The binder covers a largely hydrophobic surface on its target, a DUF3888 domain-containing protein from Clostridium. One face of a target helix forms part of the site, and neighbouring loops add aromatic and aliphatic side chains. The binder is a 66-residue miniprotein that meets this surface with two helices. All structures and outcomes here are computed rather than measured, and experiments might tell a different story.

Target sequence: MKQPSKIEQPQLTENSREVIYKDMVISLLIPYMQKEINNYYKEYLTELPIIFPYSVDIVNVERQGGSGYLIRLEVIAHPFVGPINTVGDDRIIIETGAFGSVKIIKFEHIKSYQLPWNWQHIIKKPY

Starting binder sequence: DKREKARRATERFIEIQEGIADILREAIAQIDASGADMPELRANTAAVLELTEAFIRQLRRLLRQL

Predicted structure:
Amino acid sequence: MKQPSKIEQPQLTENSREVIYKDMVISLLIPYMQKEINNYYKEYLTELPIIFPYSVDIVNVERQGGSGYLIRLEVIAHPFVGPINTVGDDRIIIETGAFGSVKIIKFEHIKSYQLPWNWQHIIKKPY
Amino acid sequence: DKREKARRATERFIEIQEGIADILREAIAQIDASGADMPELRANTAAVLELTEAFIRQLRRLLRQL
């Protein structure tokens, strides 16, 4: 499979600067994302699903207003219960600013996954 | 197996999050010790520390189930 021509990426490794920055950003923001995940799923599940940094995909990053420190991050999270039983795909838009400010702009539940039979008992109502 | 992989990943993430919490506690201590008037930075740092601590508790609950 050919990579896009404008992005002939060198073999990205866990030690590349770009990957390290991405991992650092996700690791620092994950508690905010987890809070939103908890807020959504508490109505539907008796066990709150967890996200790991590697189960969060960055789909867009954009500086707001051309200059300054207001940056909007769009991610898709794949929260899970127990031994990595994914419960859904959830889109989260996060806005970061100067002095460590973080604001959740949007949470959108995109997709629900059917749980294995031995986990269906945690479903309080369909989601 | 899938359960053991989840256990190891959870242990690693707890370690990472605990390290981040330590850094945040140190940052708050440095702001307080400096006498600098940085209420917005301090409040934002304290807020993420509280969420990080909540996430660690949730991860430890998962670990006990694995």
């Amino acid at each position: 499979m050919k990579q896009p021509s404008k992005i002939e990426q060198p073999q990205l490794t866990e030690n590349s600067r770009e990957v390290i920055y991405k991992d650092m950003v996700i690791s620092l923001l994950i508690p905010y994302m987890q809070k939103e995940i908890n807020n959504y799923y508490k109505e539907y599940l008796t066990e709150l699903p967890i996200i790991f940094p590697y189960s969060v995909d960055i789909v867009n990053v954009e500086r707001q207003g051309g200059s300054g420190y207001l940056i909007r991050l769009e991610v898709i999270a794949h929260p899970f219960v127990g031994p990595i039983n994914t419960v859904g795909d959830d889109r989260i838009i996060i806005e970061t600013g100067a002095f460590g400010s973080v604001k959740i702009i949007k949470f959108e539940h995109i997709k629900s996954y059917q749980l294995p039979w031995n986990w269906q008992h945690i479903i309080k109502k369909p989601y | 197996d899938k359960r053991e992989k989840a256990r190891r990943a959870t242990e690693r993430f707890i370690e990472i999050q605990e390290g981040i919490a330590d850094i945040l506690r140190e940052a708050i201590a440095q702001i307080d010790a400096s006498g600098a008037d940085m209420p917005e930075l301090r409040a934002n740092t304290a807020a993420v520390l509280e969420l990080t601590e909540a996430f660690i508790r949730q991860l430890r609950r998962l670990l006990r189930q694995l």

At the start, the binder's first helix touches target Ser27 and Leu28, the loop from Phe52 to Tyr54, and Pro83 and Ile84. Its second helix runs from target Phe99, across the target helix around Tyr32 and Gln34, to Ile50 and Phe80. Each round makes one or more substitutions in the parent, the best binder so far, and is judged against it.

## Round 1: Leu51Met

Leu51, in the binder's second helix, rests against target Pro31, Tyr32 and Lys35. With methionine there, the design is a poorer predicted binder and is set aside. It cannot be placed reliably on the target, so any explanation is tentative, but branched leucine may fill this spot better than a flexible, unbranched chain.

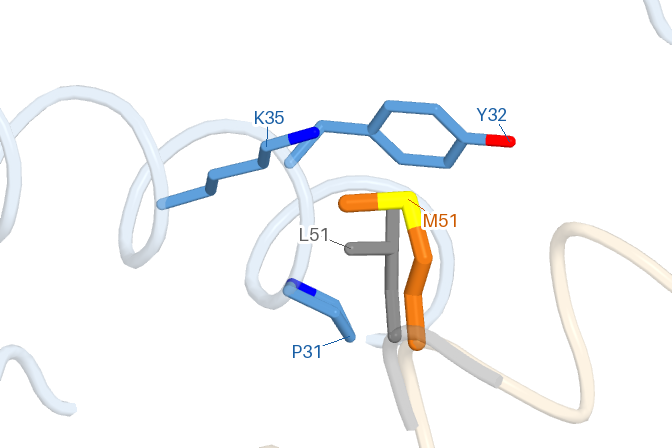
Leu51Met beside target Pro31, Tyr32 and Lys35, with the old side chain in gray, the new one in orange and target residues in blue. Only one of the repeated predictions is pictured each time, with dashes for its possible hydrogen bonds; the text counts only contacts that most of the models share.

## Round 2: Lys2Ile + Gln58Asn

Binder Lys2 touches target Pro83 and Ile84, while binder Gln58 lies against target Gln34 and Ile50 and hydrogen-bonds to Asn38. The pair gives a poorer predicted binder, and the parent stays. No dependable model of the complex emerges. Asparagine may be too short to reach target Asn38, but the effects of the two substitutions cannot be separated.

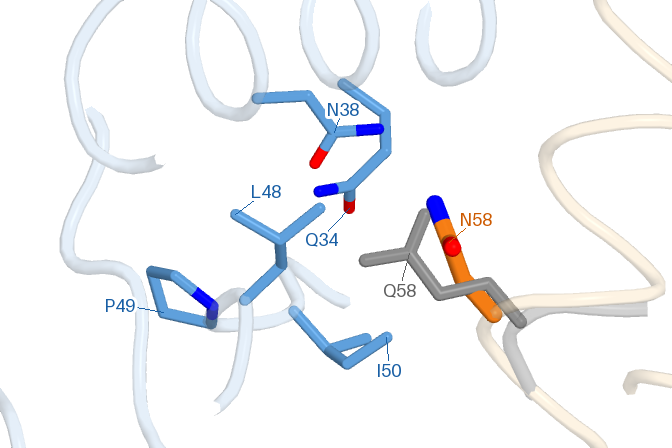
Gln58Asn with target Gln34, Asn38, Leu48, Pro49 and Ile50.

## Round 3: Asn44Asp

Binder Asn44 hydrogen-bonds to the backbone of target Phe99 and touches Gly100. The aspartate variant is a poorer predicted binder and is dropped. Its position on the target is uncertain. Aspartate keeps the shape of asparagine but trades a hydrogen-bond donor for a negative charge, which plausibly suits this stretch of backbone less well.

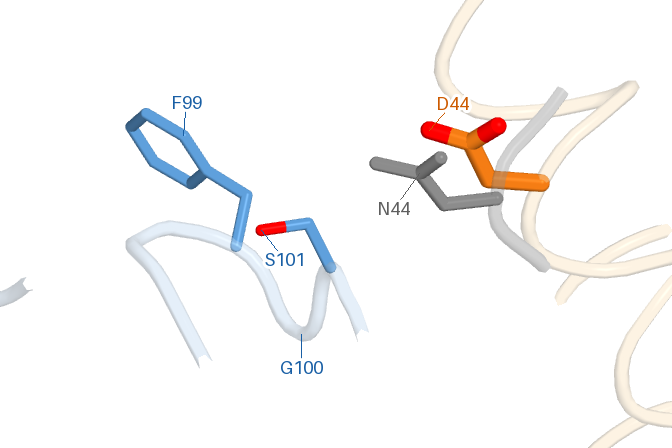
Asn44Asp with target Phe99, Gly100 and Ser101.

## Round 4: Leu62Tyr

Near the end of the binder's second helix, Leu62 sits among target Ile50, Phe80 and Gly82. Tyrosine makes a better predicted binder, which becomes the parent.

The ring keeps those neighbours, and the residue adds a hydrogen bond to the backbone of target Gly82. Elsewhere, binder Thr10 and Asn44 gain contacts, while binder Leu51 leaves target Pro31 and binder Arg61 and Gln65 lose their polar links to target Glu47. Aromatic packing with a backbone hydrogen bond appears to outweigh these losses.

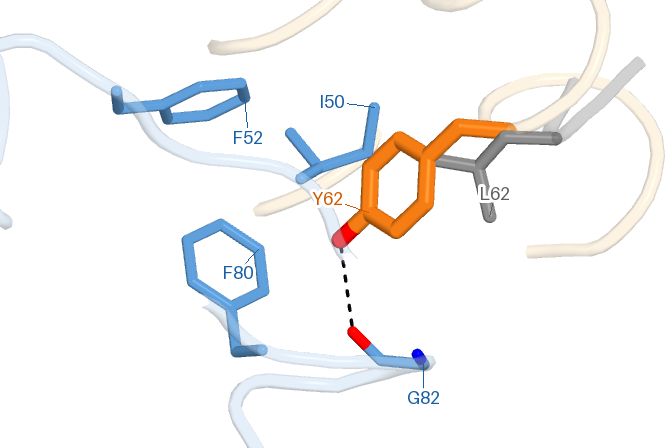
Leu62Tyr with target Ile50, Phe52, Phe80 and Gly82.

## Round 5: Phe55Tyr

Binder Phe55 lies against Ile30, Pro31 and Gln34 of the target helix. Adding a hydroxyl yields a far better predicted binder, and the substitution is carried forward.

Tyr55 preserves the packing and also hydrogen-bonds to the backbone of target Ile51. Contacts along the binder's first helix shift too, with Phe13 exchanging target Ile30 for Tyr54. The likely advantage is that an already well-seated ring holds its hydroxyl beside a backbone partner, so the bond costs little additional ordering.

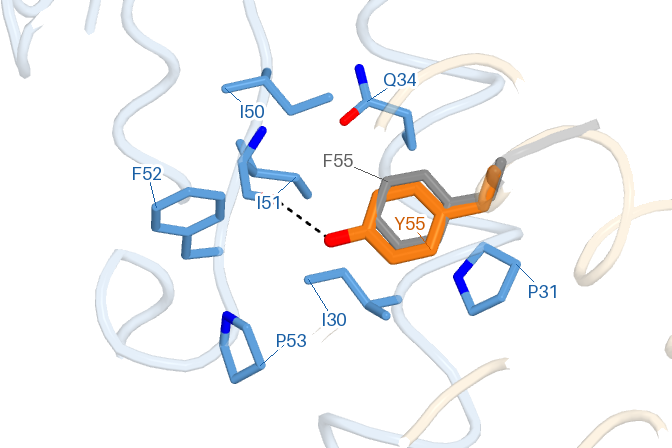
Phe55Tyr with target Ile30, Pro31, Gln34 and Ile50 through Pro53.

## Round 6: Gln58Trp

In this parent, Gln58 touches target Gln34 and hydrogen-bonds to Asn38. The tryptophan design is a far poorer predicted binder and is discarded. Its binding mode is unresolved, though a large, rigid indole may both crowd the site and fail to replace the amide's hydrogen bond.

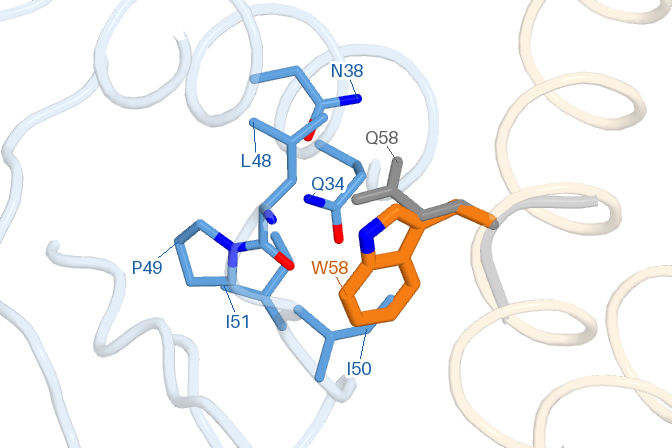
Gln58Trp, laid onto the parent's pose, with target Gln34, Asn38 and Leu48 through Ile51.

## Round 7: Asn44Tyr

Binder Asn44 still bonds to the backbone of target Phe99, next to Gly100. Tyrosine here makes a far poorer predicted binder, so asparagine stays.

The new residue hydrogen-bonds to the backbone of target Gly100 and touches Ser101. However, binder Ile20, Leu41 and Val48 lose contact with target Ser27, Phe99 and Tyr32, respectively. The larger side chain seems to form its bond at the expense of the surrounding fit.

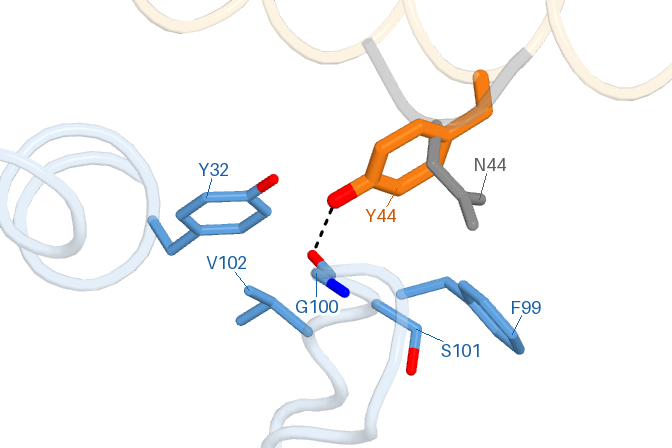
Asn44Tyr with target Tyr32 and Phe99 through Val102.

## Round 8: Gln58Met

Methionine replaces the binder glutamine that contacts target Gln34 and bonds to Asn38. The result is a poorer predicted binder and is not kept. Met58 fits against target Gln34, Asn38 and Leu48, and binder Gln65 regains its bond to target Glu47, but the bond to Asn38 is gone. Similar length is apparently not enough without the polar tip.

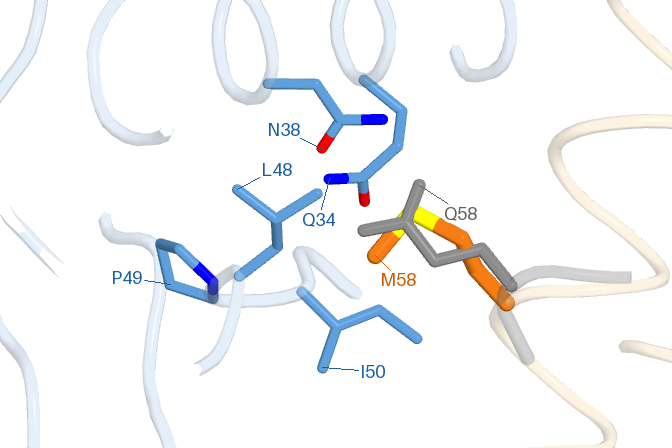
Gln58Met with target Gln34, Asn38, Leu48, Pro49 and Ile50.

## Round 9: Leu59Ser

Leu59, in the binder's second helix, leans on target Ile50. Serine leaves a far poorer predicted binder, and the parent is retained. The small polar side chain only grazes target Ile50 and Phe52, and nearby contacts rearrange. Lost hydrophobic packing is the probable cause, perhaps compounded by serine's weaker tendency to form a helix.

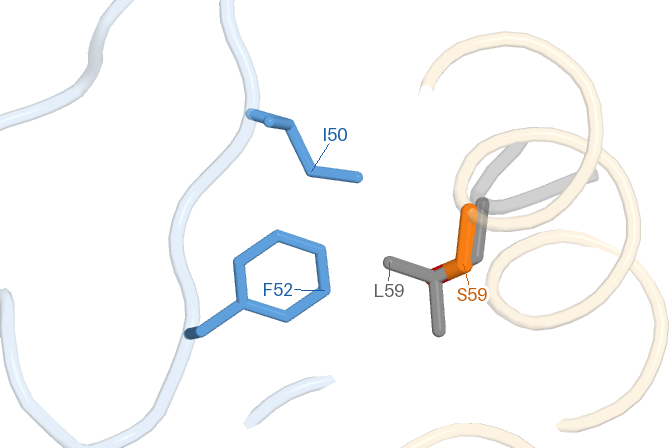
Leu59Ser with target Ile50 and Phe52.

## Round 10: Ala47Glu + Val48His

Binder Ala47 has no lasting contact with the target, while its neighbour Val48 touches target Tyr32. Together the substitutions produce a far better predicted binder, and both pass into the new parent.

His48 stays against target Tyr32 and adds a hydrogen bond to the backbone of Leu28. Binder Gln58 also gains a bond to the backbone of target Pro49, while binder Ile20 leaves target Ser27. Glu47 finds no steady partner on the target. The contacts point to histidine as the likelier contributor, but neither substitution is tested alone.

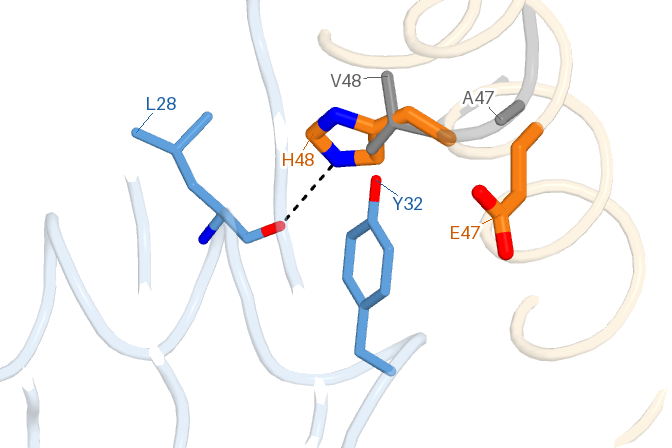
Ala47Glu + Val48His with target Leu28 and Tyr32.

## Round 11: His48Phe + Tyr55Ile

Binder His48 and Tyr55 both lie against the target helix, and they bond to the backbones of target Leu28 and Ile51, respectively. The double variant is a far poorer predicted binder and is set aside.

Phe48 still touches target Tyr32, and Ile55 still touches target Ile30, Pro31 and Gln34. Both backbone bonds vanish, however, as does one from binder Gln17 to target Ser27. This suggests that packing alone is insufficient, although each substitution's share of the loss is unknown.

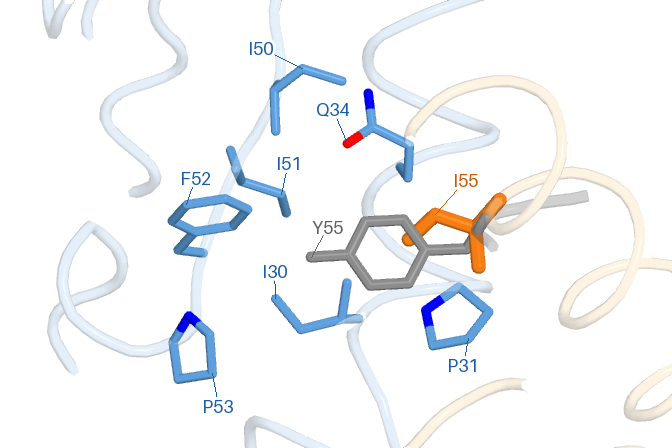
Tyr55Ile with target Ile30, Pro31, Gln34 and Ile50 through Pro53.

## Round 12: Ala9Leu

Ala9, in the binder's first helix, only brushes target Phe52 and Tyr54. Leucine gives a comparable predicted binder, and the parent stands. The longer side chain reaches target Tyr54, but this contact may be too peripheral to matter.

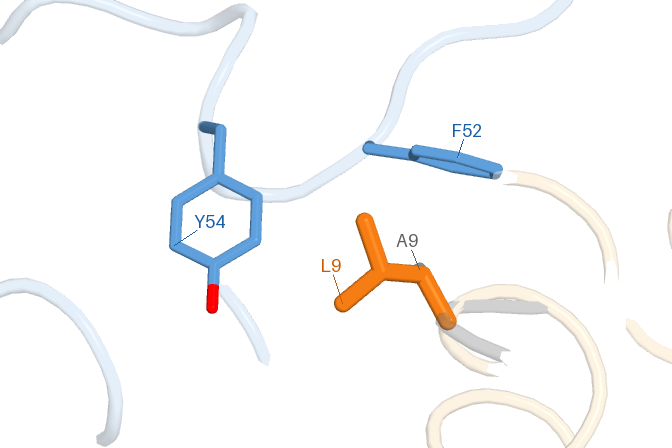
Ala9Leu with target Phe52 and Tyr54.

## Round 13: Tyr55Gln + Tyr62Met

Binder Tyr55 links the target helix to the backbone of Ile51. Binder Tyr62 now contacts target Ile50, Phe52, Phe80 and Gly82, bonding to the backbone of the last. Replacing both gives a far poorer predicted binder, so the tyrosines remain.

Gln55 keeps only target Pro31 and Gln34, Met62 keeps only target Ile50 and Phe80, and neither bonds to the backbone. Glutamine can form hydrogen bonds but probably lacks the reach and rigidity of tyrosine. The loss cannot be assigned to either position alone.

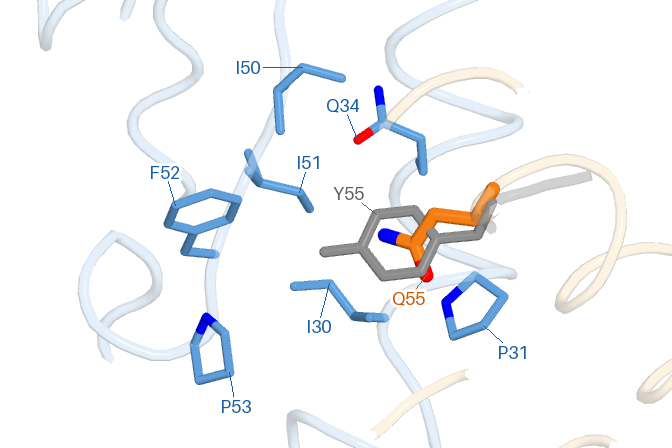
Tyr55Gln with target Ile30, Pro31, Gln34 and Ile50 through Pro53.

## Round 14: Glu40Val

Early in the binder's second helix, Glu40 lies against target Phe99. With valine, predicted binding is about the same, and the substitution is not adopted. Val40 scarcely reaches the ring, which suggests that the original contact contributes little.

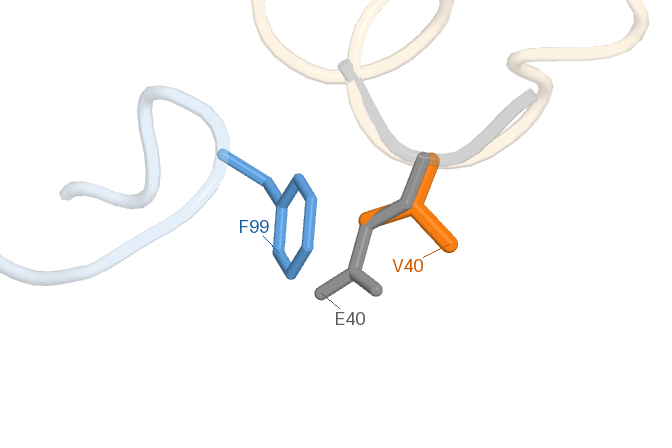
Glu40Val with target Phe99.

## Round 15: Leu59Ile

In the current parent, Leu59 touches target Ile50 and Phe52. The isoleucine variant is a similar predicted binder and does not displace the parent. Both contacts persist, so the exact branching of this hydrophobic side chain seems unimportant.

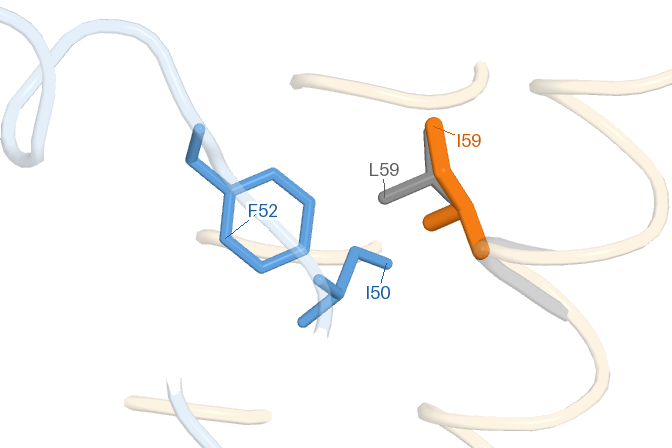
Leu59Ile with target Ile50 and Phe52.

## Round 16: Leu59Val

Valine shortens the same binder side chain that covers target Ile50 and Phe52. Predicted binding is essentially unchanged, and leucine stays. Val59 reaches both residues, although binder Phe13 loses target Tyr54. Taken with serine and isoleucine, this implies that the position needs a nonpolar side chain but allows some latitude in size.

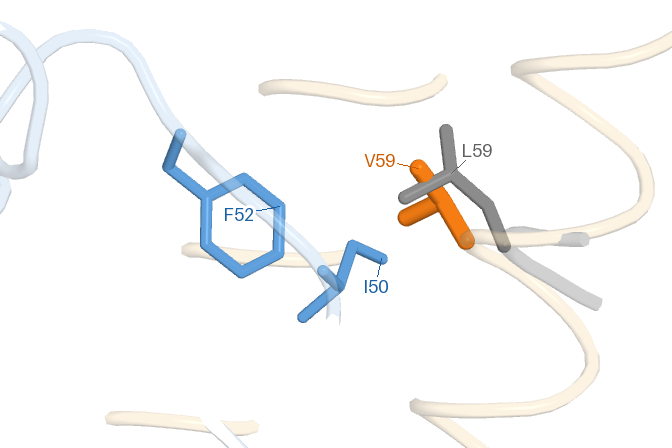
Leu59Val with target Ile50 and Phe52.

## Round 17: Arg57Ala

Binder Arg57 sits in the second helix without a persistent target contact. Trimming it to alanine gives a roughly equivalent predicted binder, and the parent is kept. Alanine does not engage the target either, as expected for a position outside the interface.

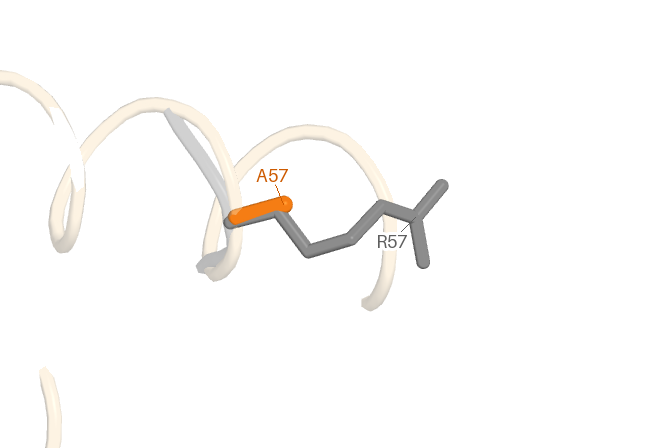
Arg57Ala, with no target residue near enough to be drawn.

## Round 18: Phe13Val

Phe13, in the binder's first helix, spans target Phe52, Pro53 and Tyr54. The valine design is about as good a predicted binder and is not carried forward.

Val13 retains target Phe52 and Pro53. Binder Leu59 and Tyr62 lose target Phe52, binder Gln58 trades its bond to target Pro49 for contact with Ile50, and binder Ile20 regains target Ser27. The contacts do not clearly explain why so much rearrangement has so little effect.

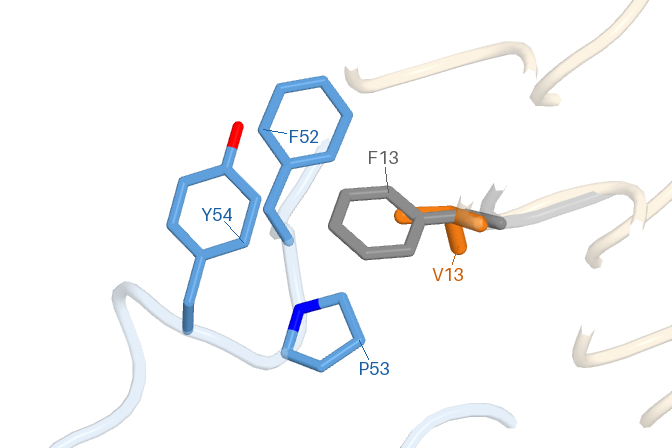
Phe13Val with target Phe52, Pro53 and Tyr54.

## The final design and what the target favors

The best design overall is the one from round 10, which carries Ala47Glu + Val48His + Phe55Tyr + Leu62Tyr. It is a far better predicted binder than the starting design, and its interface is modelled with confidence.

Final binder sequence: DKREKARRATERFIEIQEGIADILREAIAQIDASGADMPELRANTAEHLELTEAYIRQLRRYLRQL

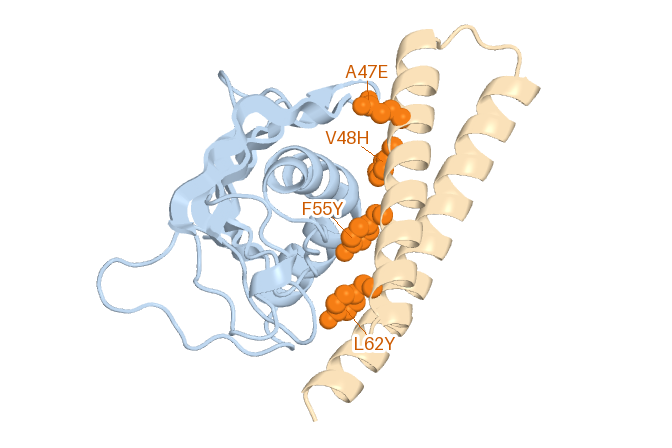
The whole final complex, with the target in pale blue, the binder in pale orange and the side chains that differ from the start as orange spheres.

The predictions favor a second helix whose rings lie against the target while hydrogen-bonding to its backbone. Binder Tyr55, reaching target Ile51, and binder Tyr62, reaching target Gly82, are each supported by a single substitution. Binder His48, reaching target Leu28, fits the pattern, though its evidence comes only from paired changes.

Around these rings, the predictions prefer neutral amides at binder positions 44 and 58: asparagine for the backbone of target Phe99, and glutamine for target Asn38. They also favor leucine at binder position 51 and an aliphatic residue at 59, where leucine, isoleucine and valine all serve. Binder positions 9, 13, 40 and 57 tolerate the substitutions tried. The changes to avoid, by these predictions, are a negative charge or a large ring at 44, tryptophan or methionine at 58, a small polar residue at 59, and replacements that strip the rings of their backbone hydrogen bonds.